The target is a bacterial DUF5615 domain-containing protein, or possibly one domain of it, and the binder is a nanobody of 122 residues.

Target sequence: MRIPKFITDVNVEKGVVDFLRDEGYDVKWVADLDVAMSDQRLLDLANKEQRILVTNDKDFGELTFLQKKLSVGIILIRIKGRKASDKVKLTKKLLQDHSDRLPNHFVVVSRTKFRFIPMGRSQ

Starting nanobody: DVQLVESGGGLVQPGGSLRLSCAASGFTVSTRDMGWFRQAPGKEREFIGAIFSGDDDLFYAVSVKGRFTISRDNSKNTLYLQMNSLRPEDTAVYYCAAEPGAYSWDSSFKYWGQGTLVTVSS

Co-folded model of the target and the binder:
Amino acid sequence: MRIPKFITDVNVEKGVVDFLRDEGYDVKWVADLDVAMSDQRLLDLANKEQRILVTNDKDFGELTFLQKKLSVGIILIRIKGRKASDKVKLTKKLLQDHSDRLPNHFVVVSRTKFRFIPMGRSQ
Amino acid sequence: DVQLVESGGGLVQPGGSLRLSCAASGFTVSTRDMGWFRQAPGKEREFIGAIFSGDDDLFYAVSVKGRFTISRDNSKNTLYLQMNSLRPEDTAVYYCAAEPGAYSWDSSFKYWGQGTLVTVSS
């Protein structure tokens, strides 16, 4: 299984990005690149470099999944409470327990469960 | 034992409507994430939509959003897919699916029905 690479949109907290980097993952954060980066440019980069999208944005995550704009994988963080530490804790658990299931899945992270929805092939 | 049985498929003209039913046994439909998938001949299985337990959030594939509606009837323990404005590209075998448990850190669709065929004939 290949070690996943990530791209995170501008709204993903620095604490989550730092956690992923500290664990040794290759993470591109839109805030480090271009805070005004369009969704299309982000998706082009993610596809080119085979990066799993991490996002807090329900509409962006769902549209990307439903229009099959990214087949590598998507992690949508949907939790109550706004502290980065809560998101780090759940992301850590996801990676510890289920990292082999991230490719080709739309993963929805909530306070009580992880949802793994298989992505169809693009066509 | 968990079982899912789809029904309601058939032949329909373009622009027509069908309602698919998924009768569940072995669990209560409101307590699990449930979804609809379809598989056209020669294609991979495609996600249509899902209804999540707890917050009842609904997701729909863009190809069906605005035309298809997912709902539950707890008194009949049944999940529905209302399909309106049907198109020839909606022709497929439609599958109902459910997650393994009501509370899980690992929620994926494990249980599947055998499917019901929908043919939209132009």
């Amino acid at each position: 299984m290949r070690i996943p690479k990530f791209i995170t949109d501008v709204n993903v907290e620095k604490g989550v990005v730092d956690f992923l980097r500290d664990e040794g993952y290759d993470v591109k954060w839109v805030a480090d690149l271009d805070v005004a980066m369009s969704d299309q440019r982000l998706l082009d980069l993610a596809n080119k470099e085979q990066r799993i999208l991490v996002t807090n944005d329900k509409d962006f995550g769902e549209l990307t999944f439903l229009q099959k704009k990214l087949s590598v994988g998507i992690i949508l963080i949907r939790i109550k409470g706004r502290k980065a530490s809560d998101k780090v804790k759940l992301t850590k658990k996801l990676l510890q327990d289920h990292s082999d299931r991230l490719p080709n899945h739309f993963v929805v992270v909530s306070r009580t469960k992880f949802r793994f929805i298989p992505m169809g092939r693009s066509q | 034992d968990v079982q899912l049985v789809e029904s309601g498929g058939g032949l329909v003209q373009p622009g027509g409507s069908l309602r698919l039913s998924c009768a569940a046994s072995g669990f209560t439909v409101s307590t699990r994430d449930m979804g609809w998938f379809r598989q056209a001949p020669g294609k991979e299985r495609e996600f249509i939509g899902a209804i999540f337990s707890g917050d009842d959030d609904l997701f729909y594939a863009v190809s069906v959003k605005g035309r298809f509606t997912i709902s539950r009837d707890n008194s009949k323990n049944t999940l529905y897919l209302q399909m309106n404005s049907l198109r020839p590209e909606d022709t497929a075998v439609y599958y109902c699916a459910a997650e393994p448990g009501a509370y899980s850190w690992d929620s994926s669709f494990k249980y599947w029905g055998q499917g019901t065929l929908v043919t939209v004939s132009s």

The site centres on a target strand running from F114 to P118. Around it lie the basic residues R78, K93, R101 and K113, and a helical surface bearing E62, F65 and L66. The nanobody's third binding loop, CDR3, pairs with the strand through backbone hydrogen bonds, while CDR1, CDR2 and part of the framework meet the surrounding side chains. All structures and effects on binding described here are computed, and none is measured.

Each step alters the reference, meaning the best design so far, which is initially the starting nanobody. Substitutions always refer to the binder, and residues are numbered sequentially along each chain rather than by an antibody scheme.

The first step, W105→E in CDR3, is predicted to impair binding. The tryptophan lies against target L90, K93, R111, T112 and F114, and its backbone hydrogen-bonds to that of F114. The variant cannot be placed reliably, so the glutamate's contacts are unknown. In this sequence, it seems, nothing makes up for the loss of the broad aromatic ring.

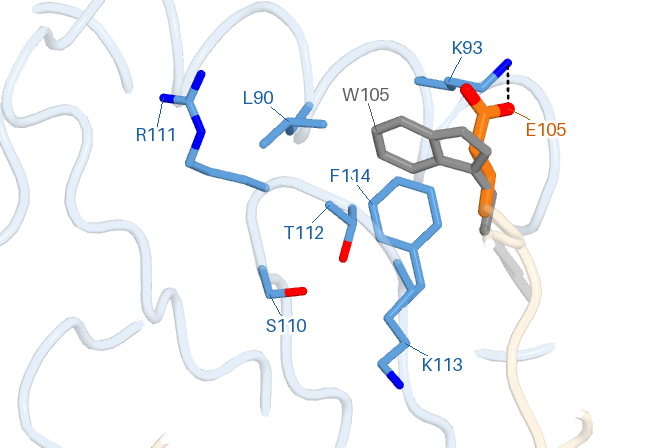
W105→E, with the old side chain in gray, the new one in orange, and target residues including L90, K93, T112 and F114 in blue. Here and below, any dashes link polar atoms that lie close in one sampled model; the text counts only contacts that most of the models share.

With S108→V, also in CDR3, predicted binding is essentially unchanged. The serine's hydrogen bond to target R101 gives way to nonpolar contact with target F116. Nearby, binder D106 gains a hydrogen bond to target H98 but loses its salt bridge to R101. Gains and losses appear to cancel, and the substitution is not kept.

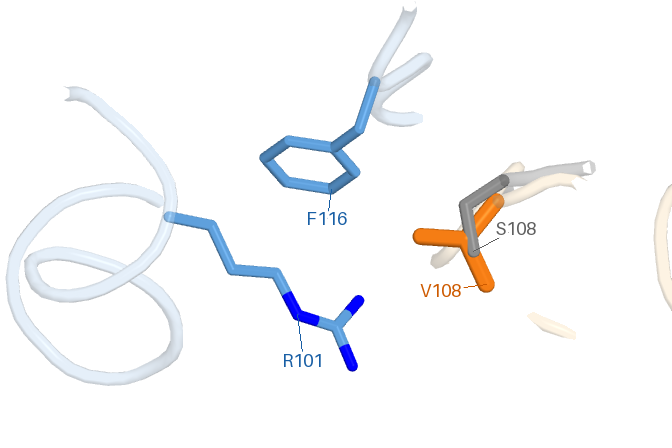
S108→V beside target R101 and F116.

The CDR3 substitution D106→V is predicted to improve binding. Aspartate touches target H98 and forms a salt bridge with R101, whereas valine rests against both and also reaches target F116. Elsewhere, binder F37 and F52 gain contacts with target P118 and V108, respectively, although binder S53 and S108 each lose a hydrogen bond. A compact nonpolar side chain may suit this partly aromatic patch better than a charge, which is costly to remove from water. This design becomes the reference.

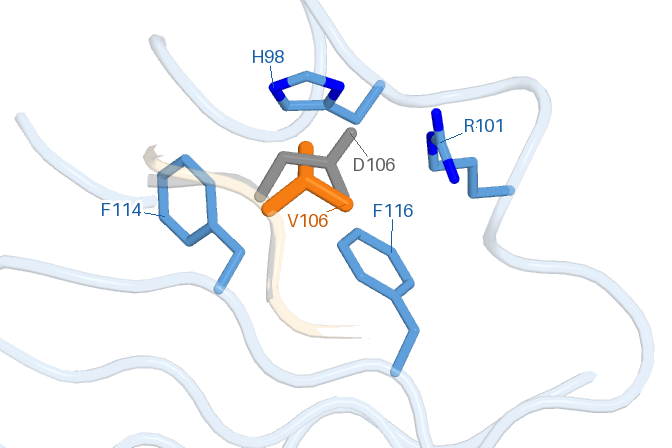
D106→V among target H98, R101, F114 and F116.

Combining F52→L and L58→K in CDR2 with W105→E gives a design predicted to bind worse. At binder position 52, leucine keeps the contact with target R115 but loses V108 and I117. Position 58 retains its backbone hydrogen bond to target K58. Binder E105 trades much of the tryptophan's packing for a salt bridge to target K93 and a hydrogen bond to H98, close to the like charge of target D97. Reduced packing is a plausible cause, though no single substitution can be blamed.

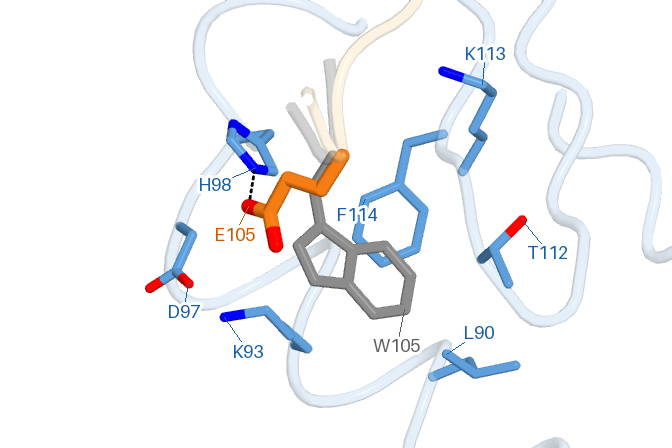
W105→E with target residues including K93, D97, H98 and F114.

Next come F52→Q and S53→D in CDR2 with E99→S in CDR3, and predicted binding is reduced. Binder D53 forms salt bridges with target K113 and R115, replacing a backbone hydrogen bond to R115. However, binder S99 lacks the glutamate's bridge to K113, and Q52 gives up target V108 and I117. The new charge pairs apparently do not repay these losses.

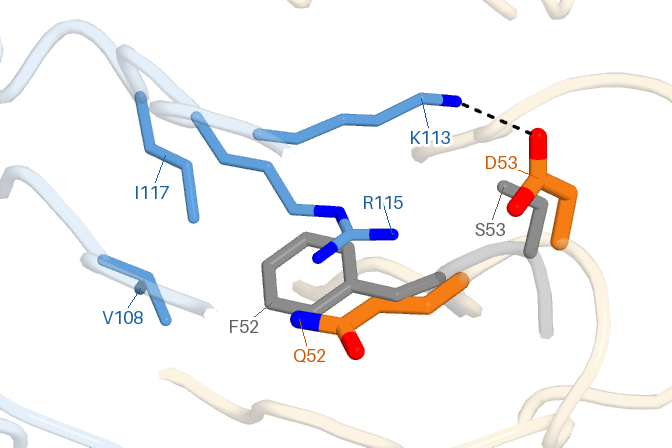
F52→Q and S53→D near target V108, K113, R115 and I117.

The single substitution D33→K in CDR1 is expected to make a far weaker binder. The aspartate lies against target R115 and forms a salt bridge with it. No dependable arrangement emerges for the lysine variant, but a reasonable inference is that it removes a well-placed charge pair and sets one positive group against another.

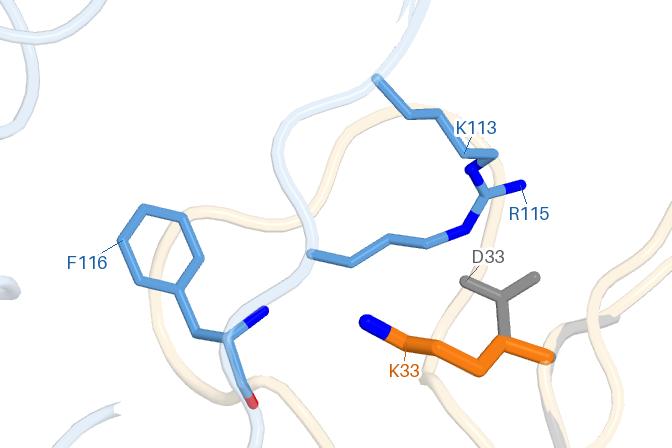
D33→K laid onto the earlier design's pose, beside target K113, R115 and F116.

Pairing D33→Q with V106→F is predicted to impair binding severely. Neutral glutamine cannot reproduce the salt bridge to target R115, and phenylalanine may be too large for the valine's place against target H98, R101 and F116. The modelled complex is too uncertain to confirm either explanation.

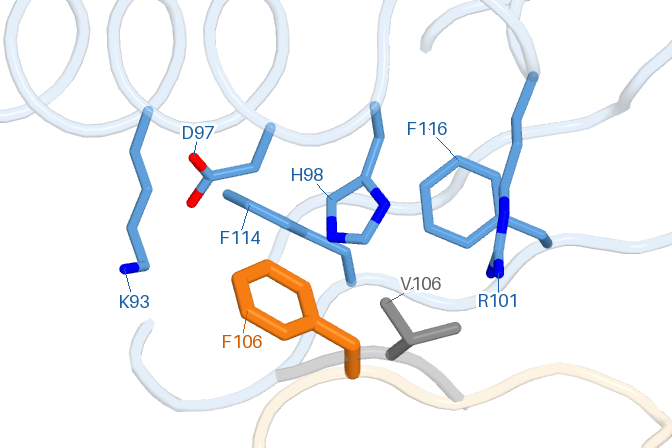
V106→F with target residues including D97, H98, R101 and F116.

A design carrying W105→Y, S107→L and S108→W, all in CDR3, is predicted to bind worse. In the reference, the backbone of binder S107 hydrogen-bonds to those of target F114 and F116. In the variant these bonds disappear and the nanobody shifts. Its Y105 and L107 settle against target R101 and F116, and its W108 meets target I117 and P118, while framework residues F37 and E44 lose hold of target P118 and R121. The new side chains find surfaces to cover, but seemingly at the expense of the original strand pairing.

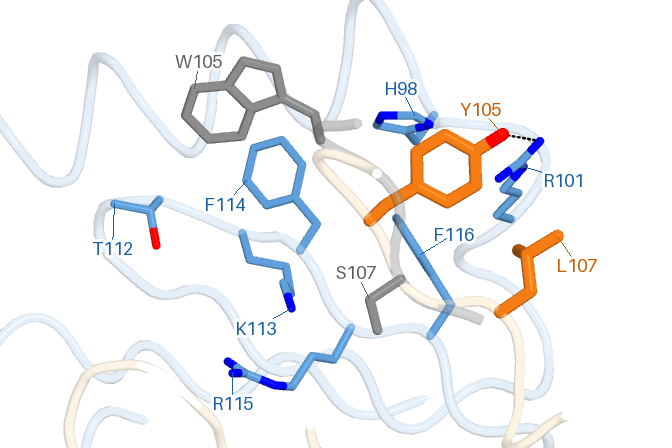
W105→Y and S107→L near target H98, R101 and the stretch from T112 to F116.

With F59→N in CDR2, V106→F and S107→E, predicted binding is greatly reduced. Binder F59 normally spans target K58, E62, L76, F106 and V108, a partly hydrophobic surface that a small polar asparagine would probably cover poorly. The other substitutions enlarge two residues held close to the target strand. The variant has no trustworthy pose, and the three effects cannot be separated.

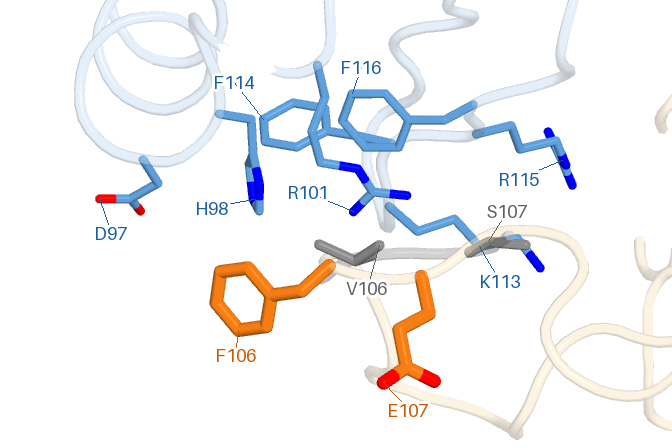
V106→F and S107→E with target residues including H98, R101, R115 and F116.

The step combining V106→H and S107→F yields a design predicted to bind far worse. Rings replace both the valine beside target H98 and the serine beside target R115, and their contacts cannot be established. Backbone pairing holds the chains close together here, so crowding is a possible explanation.

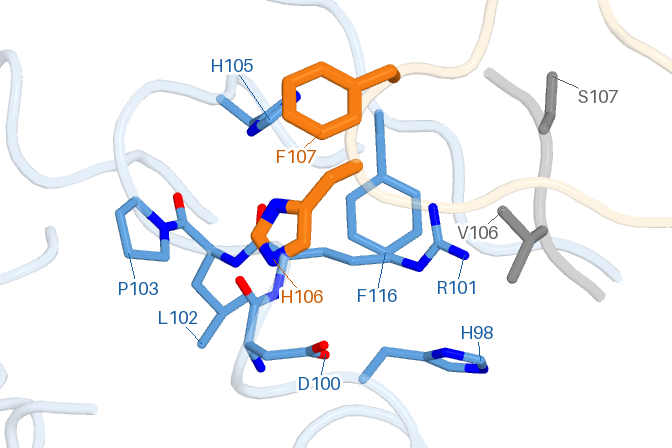
V106→H and S107→F laid onto the earlier design's pose, with target residues including H98, R101 and F116.

At the same positions, V106→Y with S107→I is also expected to give a much weaker binder. Neither the valine's packing nor the serine's backbone bonds can be confirmed in the uncertain complex. The result fits a preference for compact residues here, although position 107 has not been changed alone.

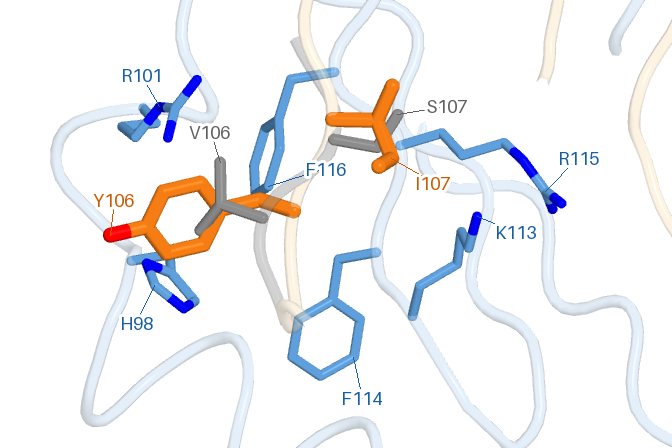
V106→Y and S107→I beside target H98, R101 and K113 to F116.

Together, F52→M, D57→E in CDR2 and V106→G are predicted to impair binding greatly. Glycine has no side chain to lay against target H98, R101 and F116, and it makes the loop more flexible. Methionine replaces the ring that covers target V108 and I117, while glutamate lengthens the acid that pairs with target R78. Without a reliable structure, the loss cannot be assigned among them.

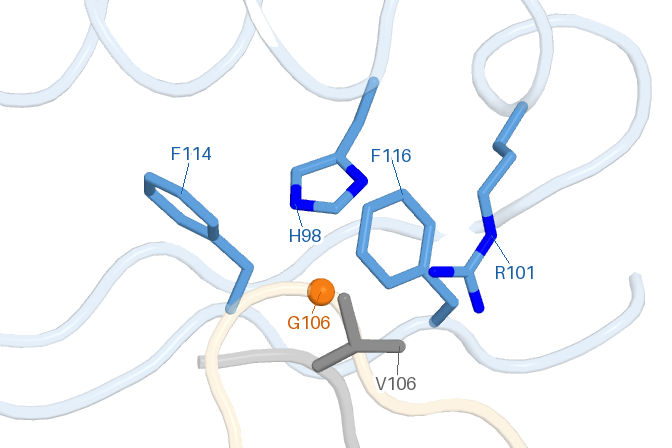
V106→G near target H98, R101, F114 and F116.

When F52→G, E99→D and S107→R are combined, predicted binding falls sharply. The variant's placement is unresolved, but the old contacts suggest several risks. Glycine removes the ring at binder position 52, aspartate shortens the reach toward target K113, and arginine brings bulk and positive charge next to target R115.

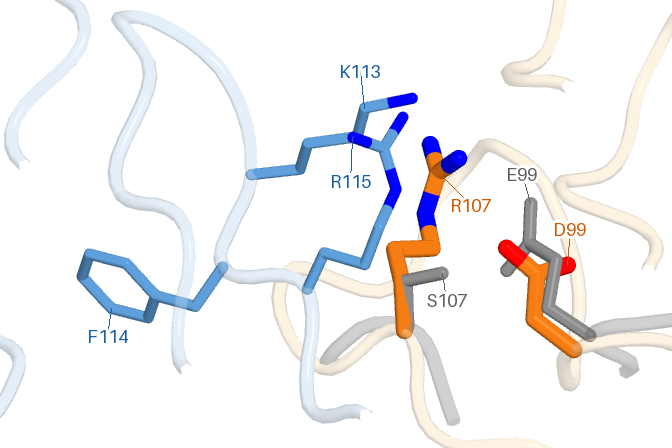
S107→R and E99→D with target K113, F114 and R115.

The substitution D33→E, made alone, gives a design predicted to bind far worse. Glutamate retains the charge that pairs with target R115 and adds just one methylene group, yet no convincing complex is found. Read alongside the lysine result, this suggests that position 33 depends on the particular length and geometry of aspartate, and that negative charge is not enough.

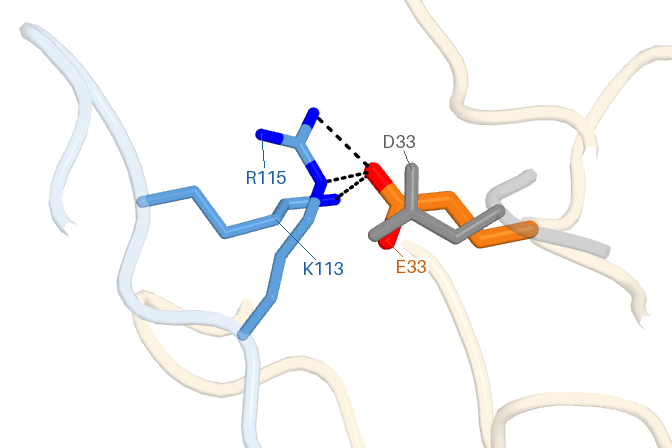
D33→E beside target K113 and R115.

With W105→E and V106→I, the nanobody is expected to be a weaker binder. Isoleucine keeps the valine's contacts with target H98, R101 and F116. Glutamate preserves the backbone bond to target F114 and forms a salt bridge with K93, but loses the tryptophan's extensive packing. The contacts point toward position 105, though the step does not isolate it.

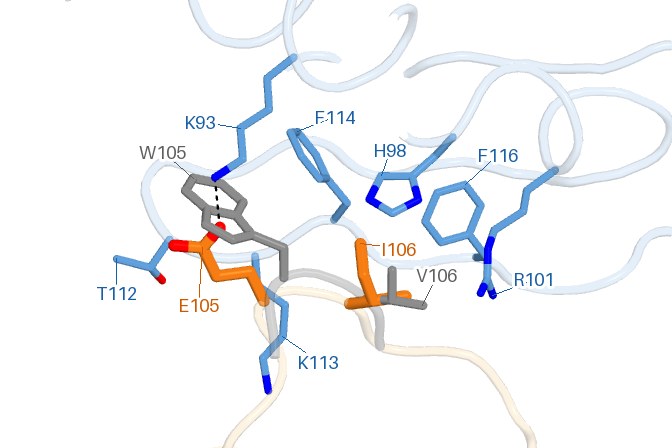
W105→E and V106→I with target residues including K93, H98, F114 and F116.

Joining D33→K to the CDR2 substitutions L58→I and F59→Y is predicted to impair binding severely. In the reference, binder L58 makes a backbone hydrogen bond to target K58, and binder F59 covers a surface that includes target L76, F106 and V108. The variant's position is too uncertain to show how isoleucine or tyrosine fits. Because D33→K alone already causes a large predicted loss, the step says little about its two companions. The reference still carries only D106→V.

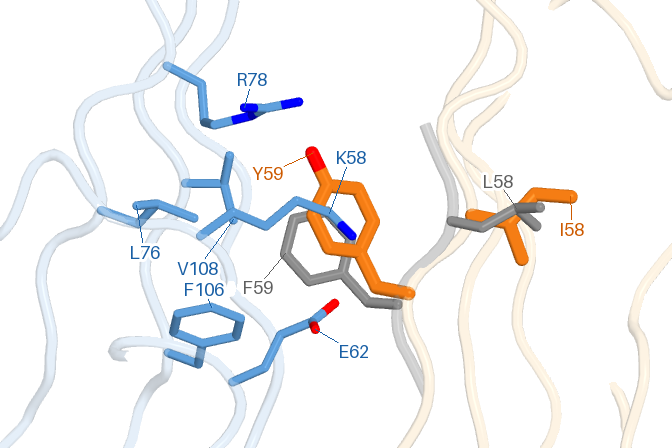
F59→Y and L58→I laid onto the earlier design's pose, with target residues including K58, E62, L76 and F106.

The pairing of D57→E in CDR2 with G101→D in CDR3 is predicted to improve binding. Binder E57 maintains the salt bridge to target R78. The glycine has no stable target contact, and the aspartate replacing it only grazes target K113, but neighbouring binder A102 gains a backbone hydrogen bond to that lysine. Replacing glycine may steady the loop, and an extra acid may suit the basic surroundings. The contacts do not show which substitution matters more, and both enter the reference.

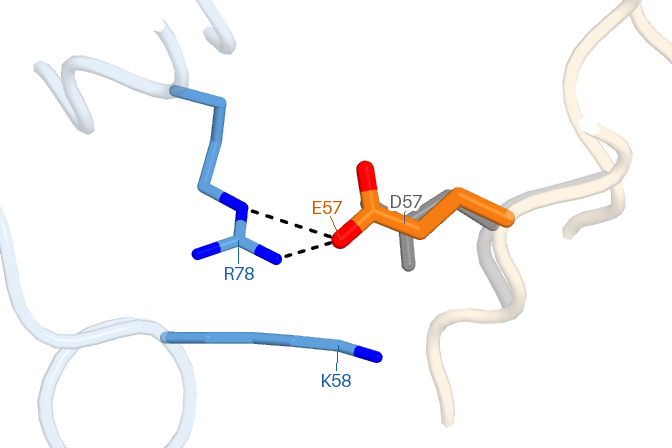
D57→E beside target K58 and R78.

A design combining F59→L in CDR2 with A102→P and W105→E in CDR3 is predicted to bind better. Leucine keeps the contacts with target E62 and F106, gives up K58, L76 and V108, and reaches target F65, which binder A61 now touches too. Proline retains the backbone hydrogen bond to target K113 and may stiffen the loop. Binder E105 stays against target F114, with its backbone bond intact, and forms a salt bridge to K93 and a hydrogen bond to H98 despite the nearby D97. These are the same contacts it makes alongside F52→L and L58→K, where predicted binding is reduced, so they alone do not explain the gain. The altered loop may accommodate glutamate better, or the other substitutions may outweigh its cost. All three are kept.

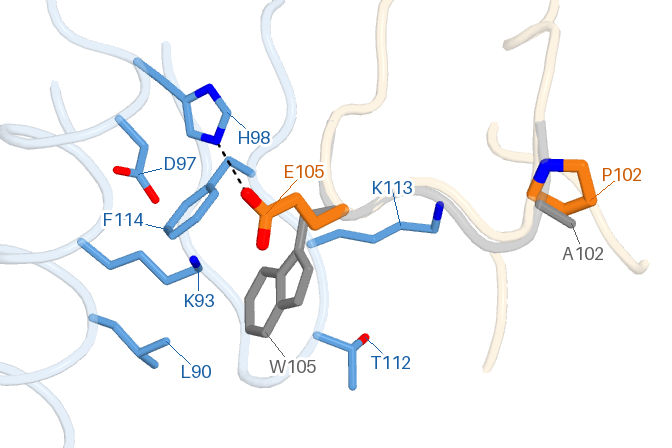
W105→E and A102→P with target residues including K93, D97, H98, K113 and F114.

This design is the best overall, carrying D57→E, F59→L, G101→D, A102→P, W105→E and D106→V. It is predicted to bind far better than the starting nanobody, although confidence in its modelled interface is only moderate.

Final nanobody: DVQLVESGGGLVQPGGSLRLSCAASGFTVSTRDMGWFRQAPGKEREFIGAIFSGDDELLYAVSVKGRFTISRDNSKNTLYLQMNSLRPEDTAVYYCAAEPDPYSEVSSFKYWGQGTLVTVSS

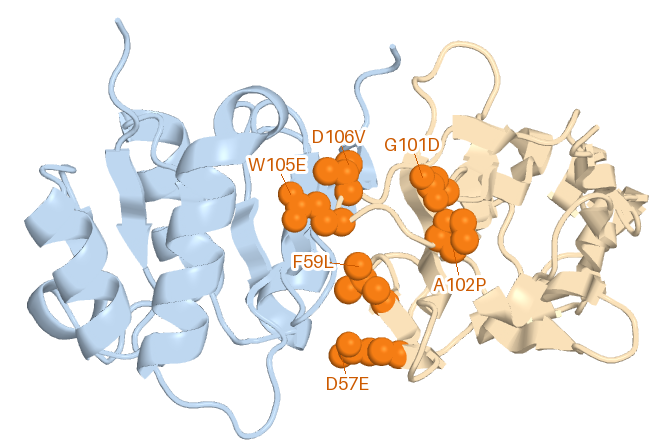
The whole final complex, with the target in pale blue, the binder in pale orange, and the side chains that differ from the start as orange spheres.

The predictions favor a binder whose CDR3 backbone, at positions 105 and 107, pairs with target F114 and F116. Serine suits position 107, and every combination that enlarges it is predicted to bind worse. Position 106 favors a compact nonpolar side chain such as valine against target H98 and F116, whereas designs with a ring or glycine there fare poorly, always in company with other substitutions. Position 105 accepts tryptophan for its broad packing, while glutamate facing target K93 succeeds only in the final combination.

Around the strand, the predictions favor acids facing the target's basic residues: binder D33 against R115, E99 against K113, and aspartate or glutamate at position 57 against R78. They also favor nonpolar cover, with binder F52 over target V108 and I117, phenylalanine or leucine at position 59 against target F106, and the unaltered framework rings F37 and F47 over target P118, F65 and I117. The changes to avoid are replacing binder D33, even with glutamate, removing the ring at position 52, and crowding the paired backbone at positions 106 and 107.